A tyrosine on one of the helices of the target, a thiol-disulfide isomerase or thioredoxin, offers a broad aromatic ring to a nanobody (VHH) binder.

Target sequence: MQEISNEIYEKDRYLLYIYTPFCGTCSLARSMLDKIESVHQQDIFYEMNASINPTFMQDYKIESVPCLLIKENGEIKDKVYAFRSIGNIYSYLMEYKPELFAKS

Starting nanobody: EVQLVESGGGLVQPGRSLTLSCAASGFTFSDSIMGWYRQAPGKQRELVAVIVEKVTYYADSVKGRFTISRDNAKNSIYLQMNSLRPEDTALYYCAARDLDTERDYWGQGTQVTVSS

Predicted structure:
């Protein structure tokens, strides 16, 4: 995953993993996302440390971590707080990054 | 050894239905990404449907007509194809990506021909 901060404001499309250090539930969420990136052999998600980005958290009304924030065509489409399973994360990828499932 | 064996293809008239089956072996089926892809002559292979655990996704061209399903007890996936059209004519491939090994596997394909 690629760490990001203020540059994220300029992007119209992303899947953003938002975390804090020393967050136990974030560790499990991160392991799911790392597995997905390994399976697809590419960076899929950005990551952002909420502790050093309080303005972003306030601007986008991020209520807790871990969070997967999904932006498409300049609009926030989803804020995912319950990751649940790899299959659940794939439901969002199937909608917002369908090119991952193209031929081969 | 991983095997994916498709069956159920054939010649059908427009508006009719077919069910494709894919029997899998040699990998952890319940944790795999499974899907159906198709290739018409002279065209690139395209996604038809994907299933991960209980979550499904469909190409726009088949949404509402085709249904993918999974039976972990039988290590199988299915494609129910309703309201078939001539443009659905293609070789249909079963595909798997094993999350543990991160390898892709493909079946040999089963032909579906929709013609009057």
């Amino acid at each position: 995953m690629q760490e990001i901060s203020n540059e994220i404001y300029e992007k119209d499309r992303y899947l953003l993993y938002i975390y804090t250090p020393f967050c136990g539930t974030c560790s499990l969420a991160r392991s799911m996302l790392d597995k997905i990136e390994s399976v697809h052999q590419q960076d899929i998600f950005y990551e952002m440390n909420a502790s050093i980005n309080p303005t972003f958290m306030q601007d986008y009304k991020i209520e807790s971590v871990p969070c997967l924030l999904i932006k498409e065509n300049g609009e926030i489409k989803d804020k995912v707080y319950a990751f649940r399973s790899i299959g659940n994360i794939y439901s969002y990828l199937m909608e917002y990054k369908p090119e991952l499932f193209a031929k081969s | 050894e991983v095997q994916l064996v498709e069956s159920g293809g054939g010649l059908v008239q427009p508006g009719r239905s077919l069910t494709l089956s894919c029997a899998a072996s040699g990998f952890t089926f319940s944790d795999s990404i499974m899907g159906w892809y198709r290739q018409a002559p002279g065209k690139q292979r395209e996604l038809v449907a994907v299933i991960v655990e209980k979550v499904t996704y469909y190409a726009d061209s088949v949404k509402g007509r085709f249904t993918i399903s999974r039976d972990n007890a039988k290590n199988s996936i299915y494609l129910q194809m309703n309201s078939l059209r001539p443009e659905d004519t293609a070789l249909y491939y079963c595909a798997a990506r094993d999350l543990d090994t991160e390898r892709d596997y493909w079946g040999q394909g089963t032909q579906v021909t929709v013609s009057s």

That tyrosine is Tyr90, part of a largely helical site. All structures and binding changes here are computational predictions, not observations. Numbering is sequential along each chain rather than by an antibody scheme, and every substitution is in the binder. The starting nanobody is the first working design.

## Mutant 1

What does Glu53Arg + Tyr57Phe do in CDR2?

Result: The mutant ranks far lower than the working design. Binder Glu53 hydrogen-bonds to target Ser85 and the Gly87 backbone, while binder Tyr57 rests on target Met94 and Pro98. With one charge reversed and a hydroxyl removed, the binder cannot be placed reliably, and neither substitution can be blamed alone.

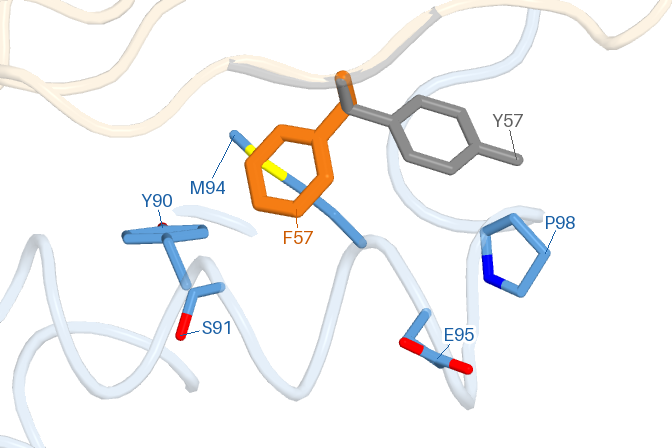
Tyr57Phe overlaid on the earlier pose, with the old side chain gray, the new one orange, and target residues including Met94 and Pro98 blue. Dashes in these pictures mark polar contacts in a single prediction; the text counts only contacts that most of the models share.

## Mutant 2

How does Val50Trp + Glu102Tyr, spanning CDR2 and CDR3, fare?

Result: The pair is predicted to be damaging. Binder Val50 touches target Phe101, and binder Glu102 forms a salt bridge with target Lys35 and a hydrogen bond with Ser38. Two large rings may be hard to accommodate, but the mutant's placement is too uncertain to tell.

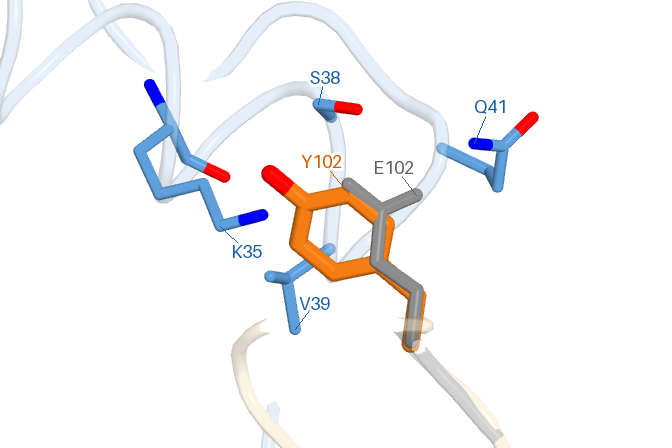
Glu102Tyr overlaid on the earlier pose, near target Lys35, Ser38 and Val39.

## Mutant 3

What follows from Val52Trp in CDR2?

Result: It ranks far lower. The binder's valine sits against target Tyr90 and Met94, whereas tryptophan yields no dependable complex. The indole is probably too large for the space beside this helix.

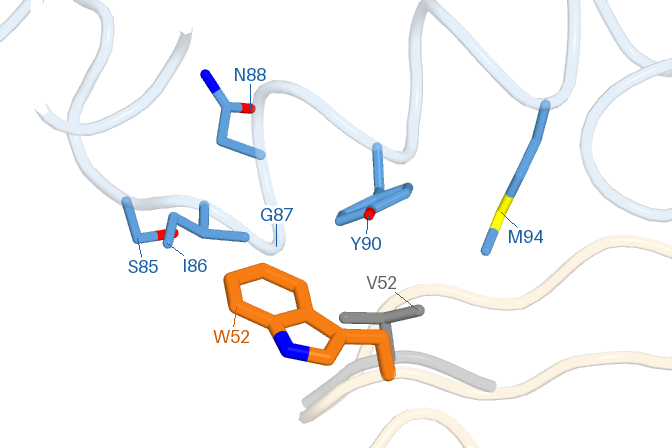
Val52Trp superimposed on the earlier pose, near target Gly87, Tyr90 and Met94.

## Mutant 4

Does Arg97Lys in CDR3 change the ranking?

Result: Yes, it ranks higher and joins the working design. Lysine keeps arginine's contact with target Val39 but lacks its hydrogen bond to His40. A slimmer positive side chain may fit more easily, though the contacts alone do not explain the gain.

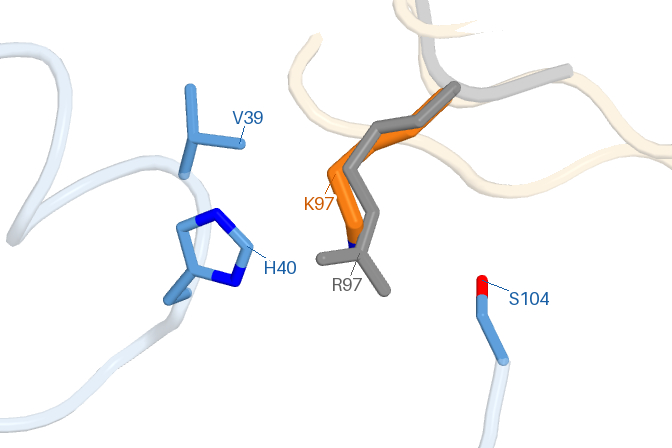
Arg97Lys beside target Val39, His40 and Ser104.

## Mutant 5

What is the effect of Leu99Lys + Asp100Ser in CDR3?

Result: The prediction is that they are highly damaging. Binder Leu99 lies against target Val39 and hydrogen-bonds through its backbone to Lys35, which binder Asp100 only grazes. No clear binding arrangement emerges for the mutant. Placing a charge against a nonpolar surface is one possible cause.

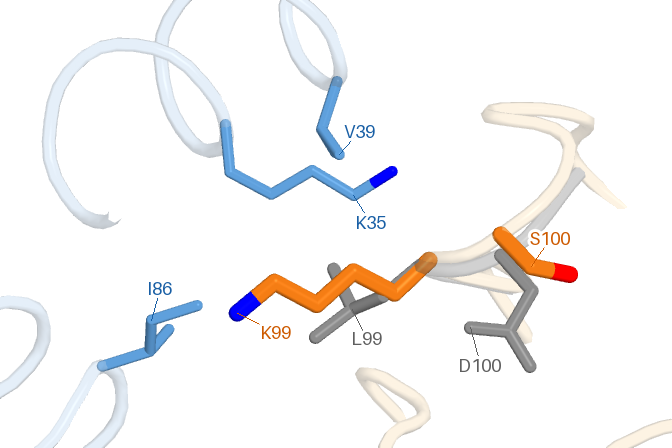
Leu99Lys + Asp100Ser overlaid on the earlier pose, near target Lys35, Val39 and Ile86.

## Mutant 6

Where does Asp100Tyr + Glu102Gln, also in CDR3, rank?

Result: Far lower than the working design. Two negative charges near target Lys35 disappear, and glutamine cannot reproduce the salt bridge of binder Glu102. That loss or the added ring could be responsible, but the modelled complex is too unreliable to decide.

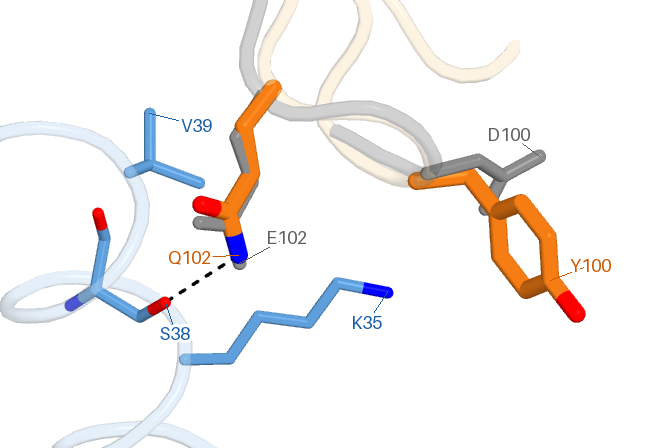
Asp100Tyr + Glu102Gln with target Lys35, Ser38 and Val39.

## Mutant 7

What happens with Glu53Leu + Glu102Met, in CDR2 and CDR3?

Result: The pair is predicted to be advantageous, and both substitutions enter the working design. Binder position 53 trades its hydrogen bonds for packing against target Asn88. Position 102 gives up its salt bridge and hydrogen bond, and the methionine settles against target Val39, Ile86 and Tyr90.

Other contacts shift too. Binder Ile33 reaches target Phe101, and binder Val52 adds target Gly87 and Ser91. Binder Lys97 and Leu99 stop packing against target Val39, and the leucine's backbone bond to target Lys35 is lost. Nonpolar packing seems to suit this surface, though the credit cannot be divided between the substitutions.

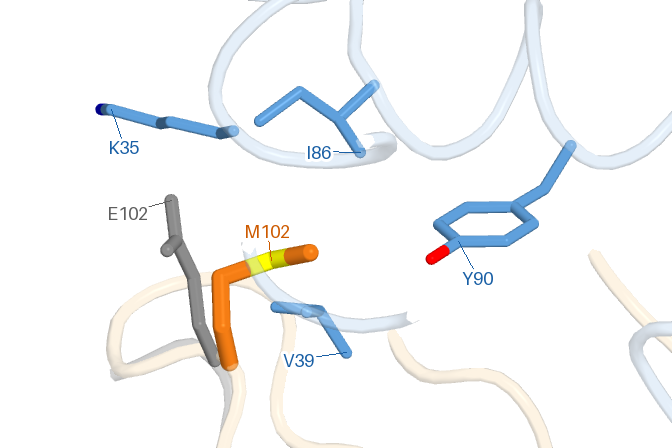
Glu102Met near target Val39, Ile86 and Tyr90, with the old binder overlaid on the new pose.

## Mutant 8

How does Ile33Val + Met102Phe, in CDR1 and CDR3, compare?

Result: This mutant ranks lower. Binder position 33 still meets target Tyr90 and Phe101. Binder Phe102 keeps target Val39 and Ile86 but exchanges Tyr90 for Lys35, and binder Val50 loses target Phe101. A rigid ring may follow the surface less well than methionine, although the shorter valine could also contribute.

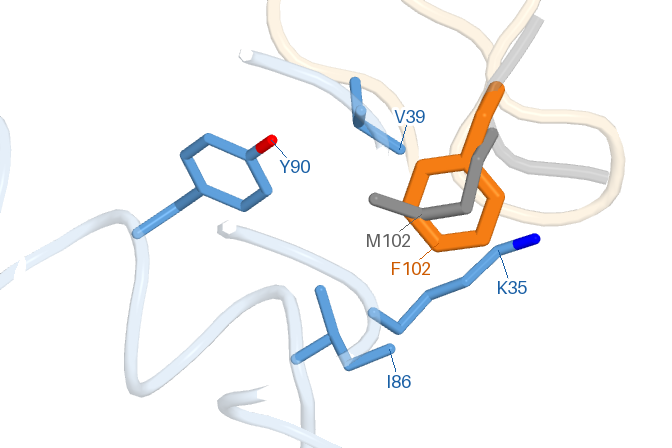
Met102Phe among target Lys35, Val39, Ile86 and Tyr90.

## Mutant 9

What does Leu99Phe do in CDR3?

Result: It is predicted to be severely damaging. The working design's leucine now lies on target Ile86 and Tyr90. Phenylalanine keeps both and adds Gly87, but binder Met102 loses target Tyr90. The ring appears to gain its contact at a neighbor's expense.

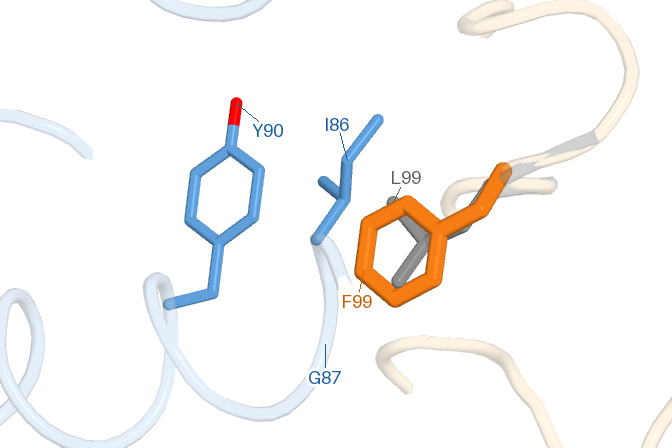
Leu99Phe beside target Ile86, Gly87 and Tyr90.

## Mutant 10

How does the binder respond to Lys97Tyr in CDR3?

Result: It ranks far lower. The lysine only brushes target Val39 and Tyr90, yet tyrosine leaves the binder's placement uncertain. Such light contacts explain little; the loop may need a flexible or positive side chain here.

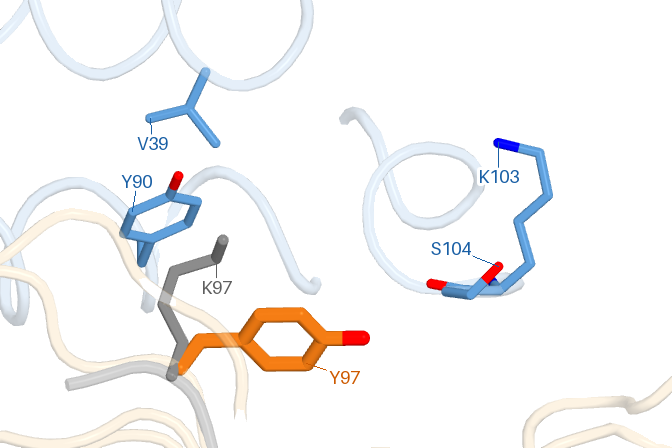
Lys97Tyr superimposed on the earlier pose, near target Val39, Tyr90 and Ser104.

## Mutant 11

What comes of Asp31Asn + Val50Ala, in CDR1 and CDR2?

Result: The mutant ranks higher and becomes the working design. Binder position 31 loses its faint contact with target Ser85. Alanine at binder position 50 keeps target Met94 but releases Phe101, and binder Leu99 leaves target Ile86. These losses do not explain the gain, which might reflect less crowding or the removed negative charge.

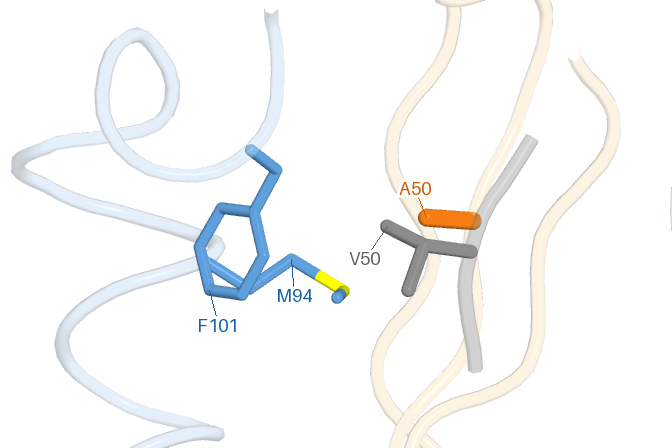
Val50Ala with target Met94 and Phe101.

## Mutant 12

Does Ile51Tyr in CDR2 make a difference?

Result: Yes, it is predicted to be strongly damaging. The isoleucine scarcely reaches target Met94, and tyrosine makes no consistent target contact. The cause may lie within the nanobody, where isoleucine could support the shape of CDR2.

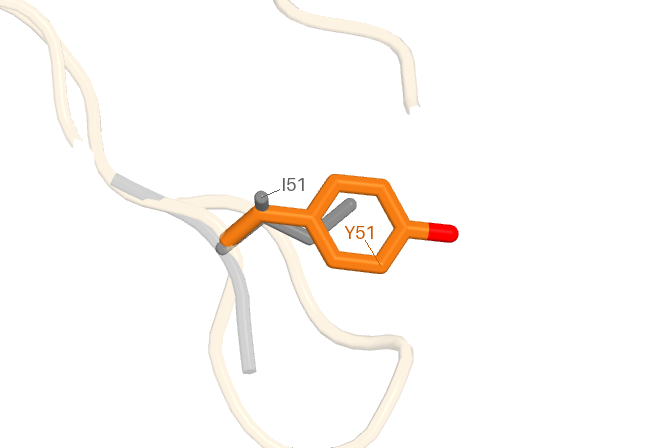
Ile51Tyr with the old binder overlaid on the new pose and no target residue close enough to draw.

## Mutant 13

Where does Val55Tyr, also in CDR2, rank?

Result: Lower than the working design. Valine touches target Ser91 and Met94, while tyrosine keeps only Ser91. Binder Ile33 also loses target Phe101, and binder Val52 loses target Tyr90, suggesting that the larger side chain disturbs packing beyond its own position.

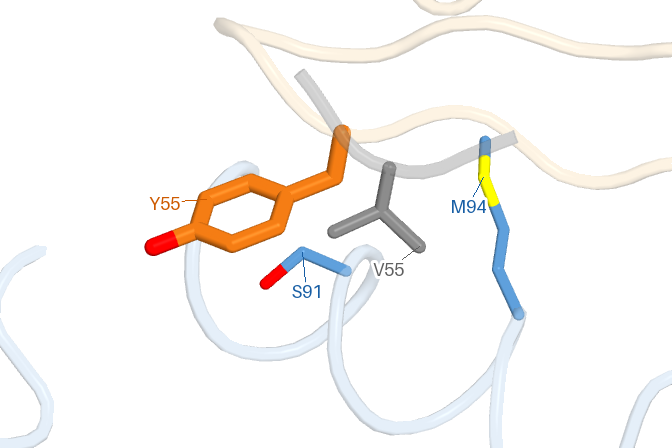
Val55Tyr beside target Ser91 and Met94.

## Mutant 14

What is the effect of Ile33Phe + Leu99Trp, in CDR1 and CDR3?

Result: Together they rank far lower. Binder position 33 keeps target Phe101 but moves from Tyr90 to Met94. Binder position 99 spreads from target Tyr90 onto Ile86 and Gly87 as well. The outcome echoes Leu99Phe and may reflect excess bulk, though either ring could be at fault.

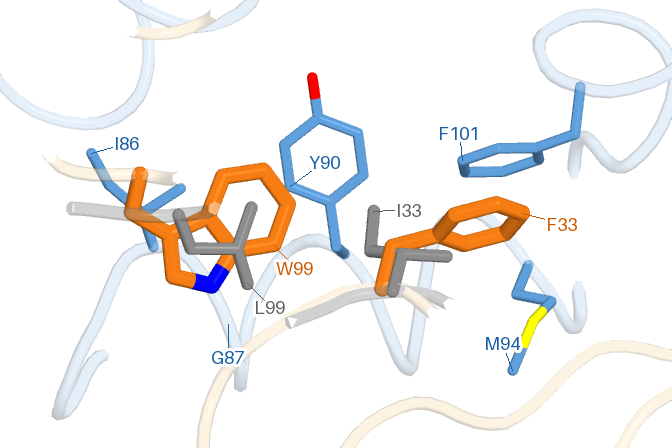
Ile33Phe + Leu99Trp with target Ile86, Tyr90, Met94 and Phe101.

## Mutant 15

How does Ile51Phe + Tyr57Ile fare in CDR2?

Result: The combination is predicted to be very damaging. The binder docks differently, with its position 57 moving from target Met94 and Pro98 to Tyr90, Met94 and Phe101. Binder Phe51, like tyrosine before it, finds no stable target contact. A ring there may distort the loop, but losing binder Tyr57 could matter too.

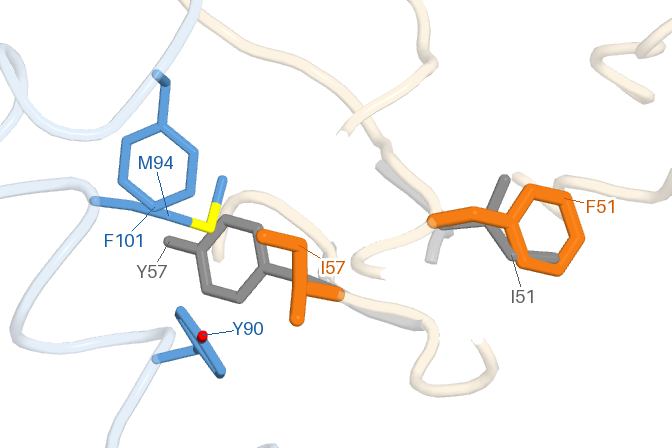
Ile51Phe + Tyr57Ile near target Tyr90, Met94 and Phe101, with the old binder overlaid on the new pose.

## Mutant 16

What happens with Leu53Asp + Leu99Phe, in CDR2 and CDR3?

Result: The mutant ranks lower. Aspartate loses the leucine's contact with target Asn88, and phenylalanine again covers target Ile86, Gly87 and Tyr90. Binder framework Arg45 gains a hydrogen bond to target Ser104, and binder Lys97 packs against target Tyr90. These additions might explain why the drop is smaller than for Leu99Phe alone, but the working designs also differ.

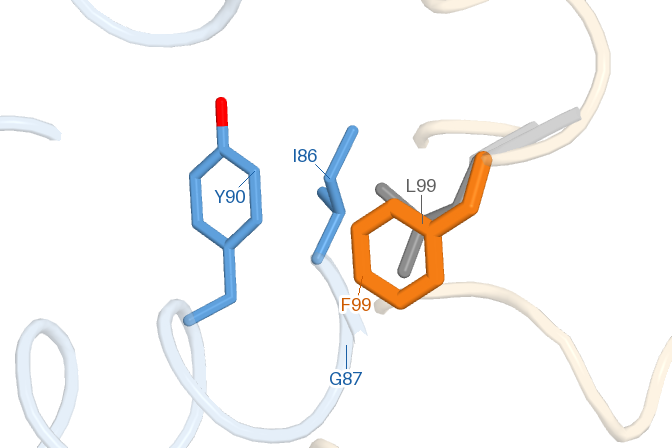
Leu99Phe with target Ile86, Gly87 and Tyr90.

## What this target wants from a binder

The best design of the series carries Asp31Asn + Val50Ala + Glu53Leu + Arg97Lys + Glu102Met. It ranks far higher than the start, and its interface is predicted with confidence.

Final sequence: EVQLVESGGGLVQPGRSLTLSCAASGFTFSNSIMGWYRQAPGKQRELVAAIVLKVTYYADSVKGRFTISRDNAKNSIYLQMNSLRPEDTALYYCAAKDLDTMRDYWGQGTQVTVSS

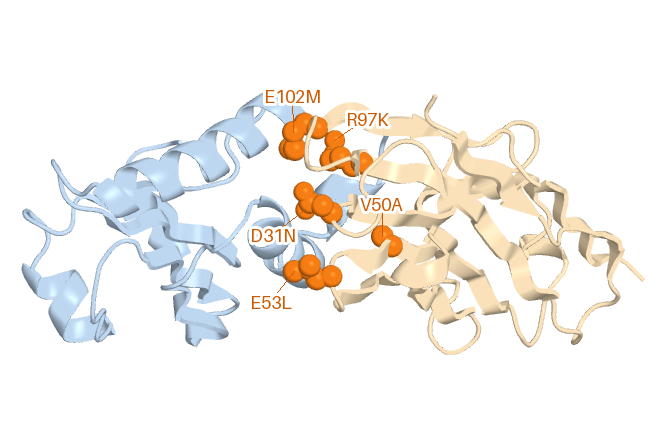
The whole final complex, with the target pale blue, the binder pale orange and side chains that differ from the start as orange spheres.

The predictions favor moderately sized nonpolar side chains around target Tyr90, supplied by binder Ile33, Val52, Leu99 and Met102. The flexible methionine also reaches target Lys35, Val39 and Ile86. Binder Ala50, Val52, Val55 and Tyr57 surround target Met94, while binder Leu53 covers target Asn88. From the framework, Tyr37 hydrogen-bonds to the backbone of target Phe101, binder Leu47 rests on that residue, and binder Trp106 meets target Ser104.

At binder position 97, the predictions prefer lysine to arginine and, by a wide margin, to tyrosine. Their support for binder Leu53 with Met102, and Asn31 with Ala50, applies to each pair as a whole. They disfavor the aromatic replacements tried singly at binder positions 51, 52, 55, 97 and 99, even where a ring touches more of the target. Overall, they favor compact or flexible side chains that fit together against these helices over added bulk.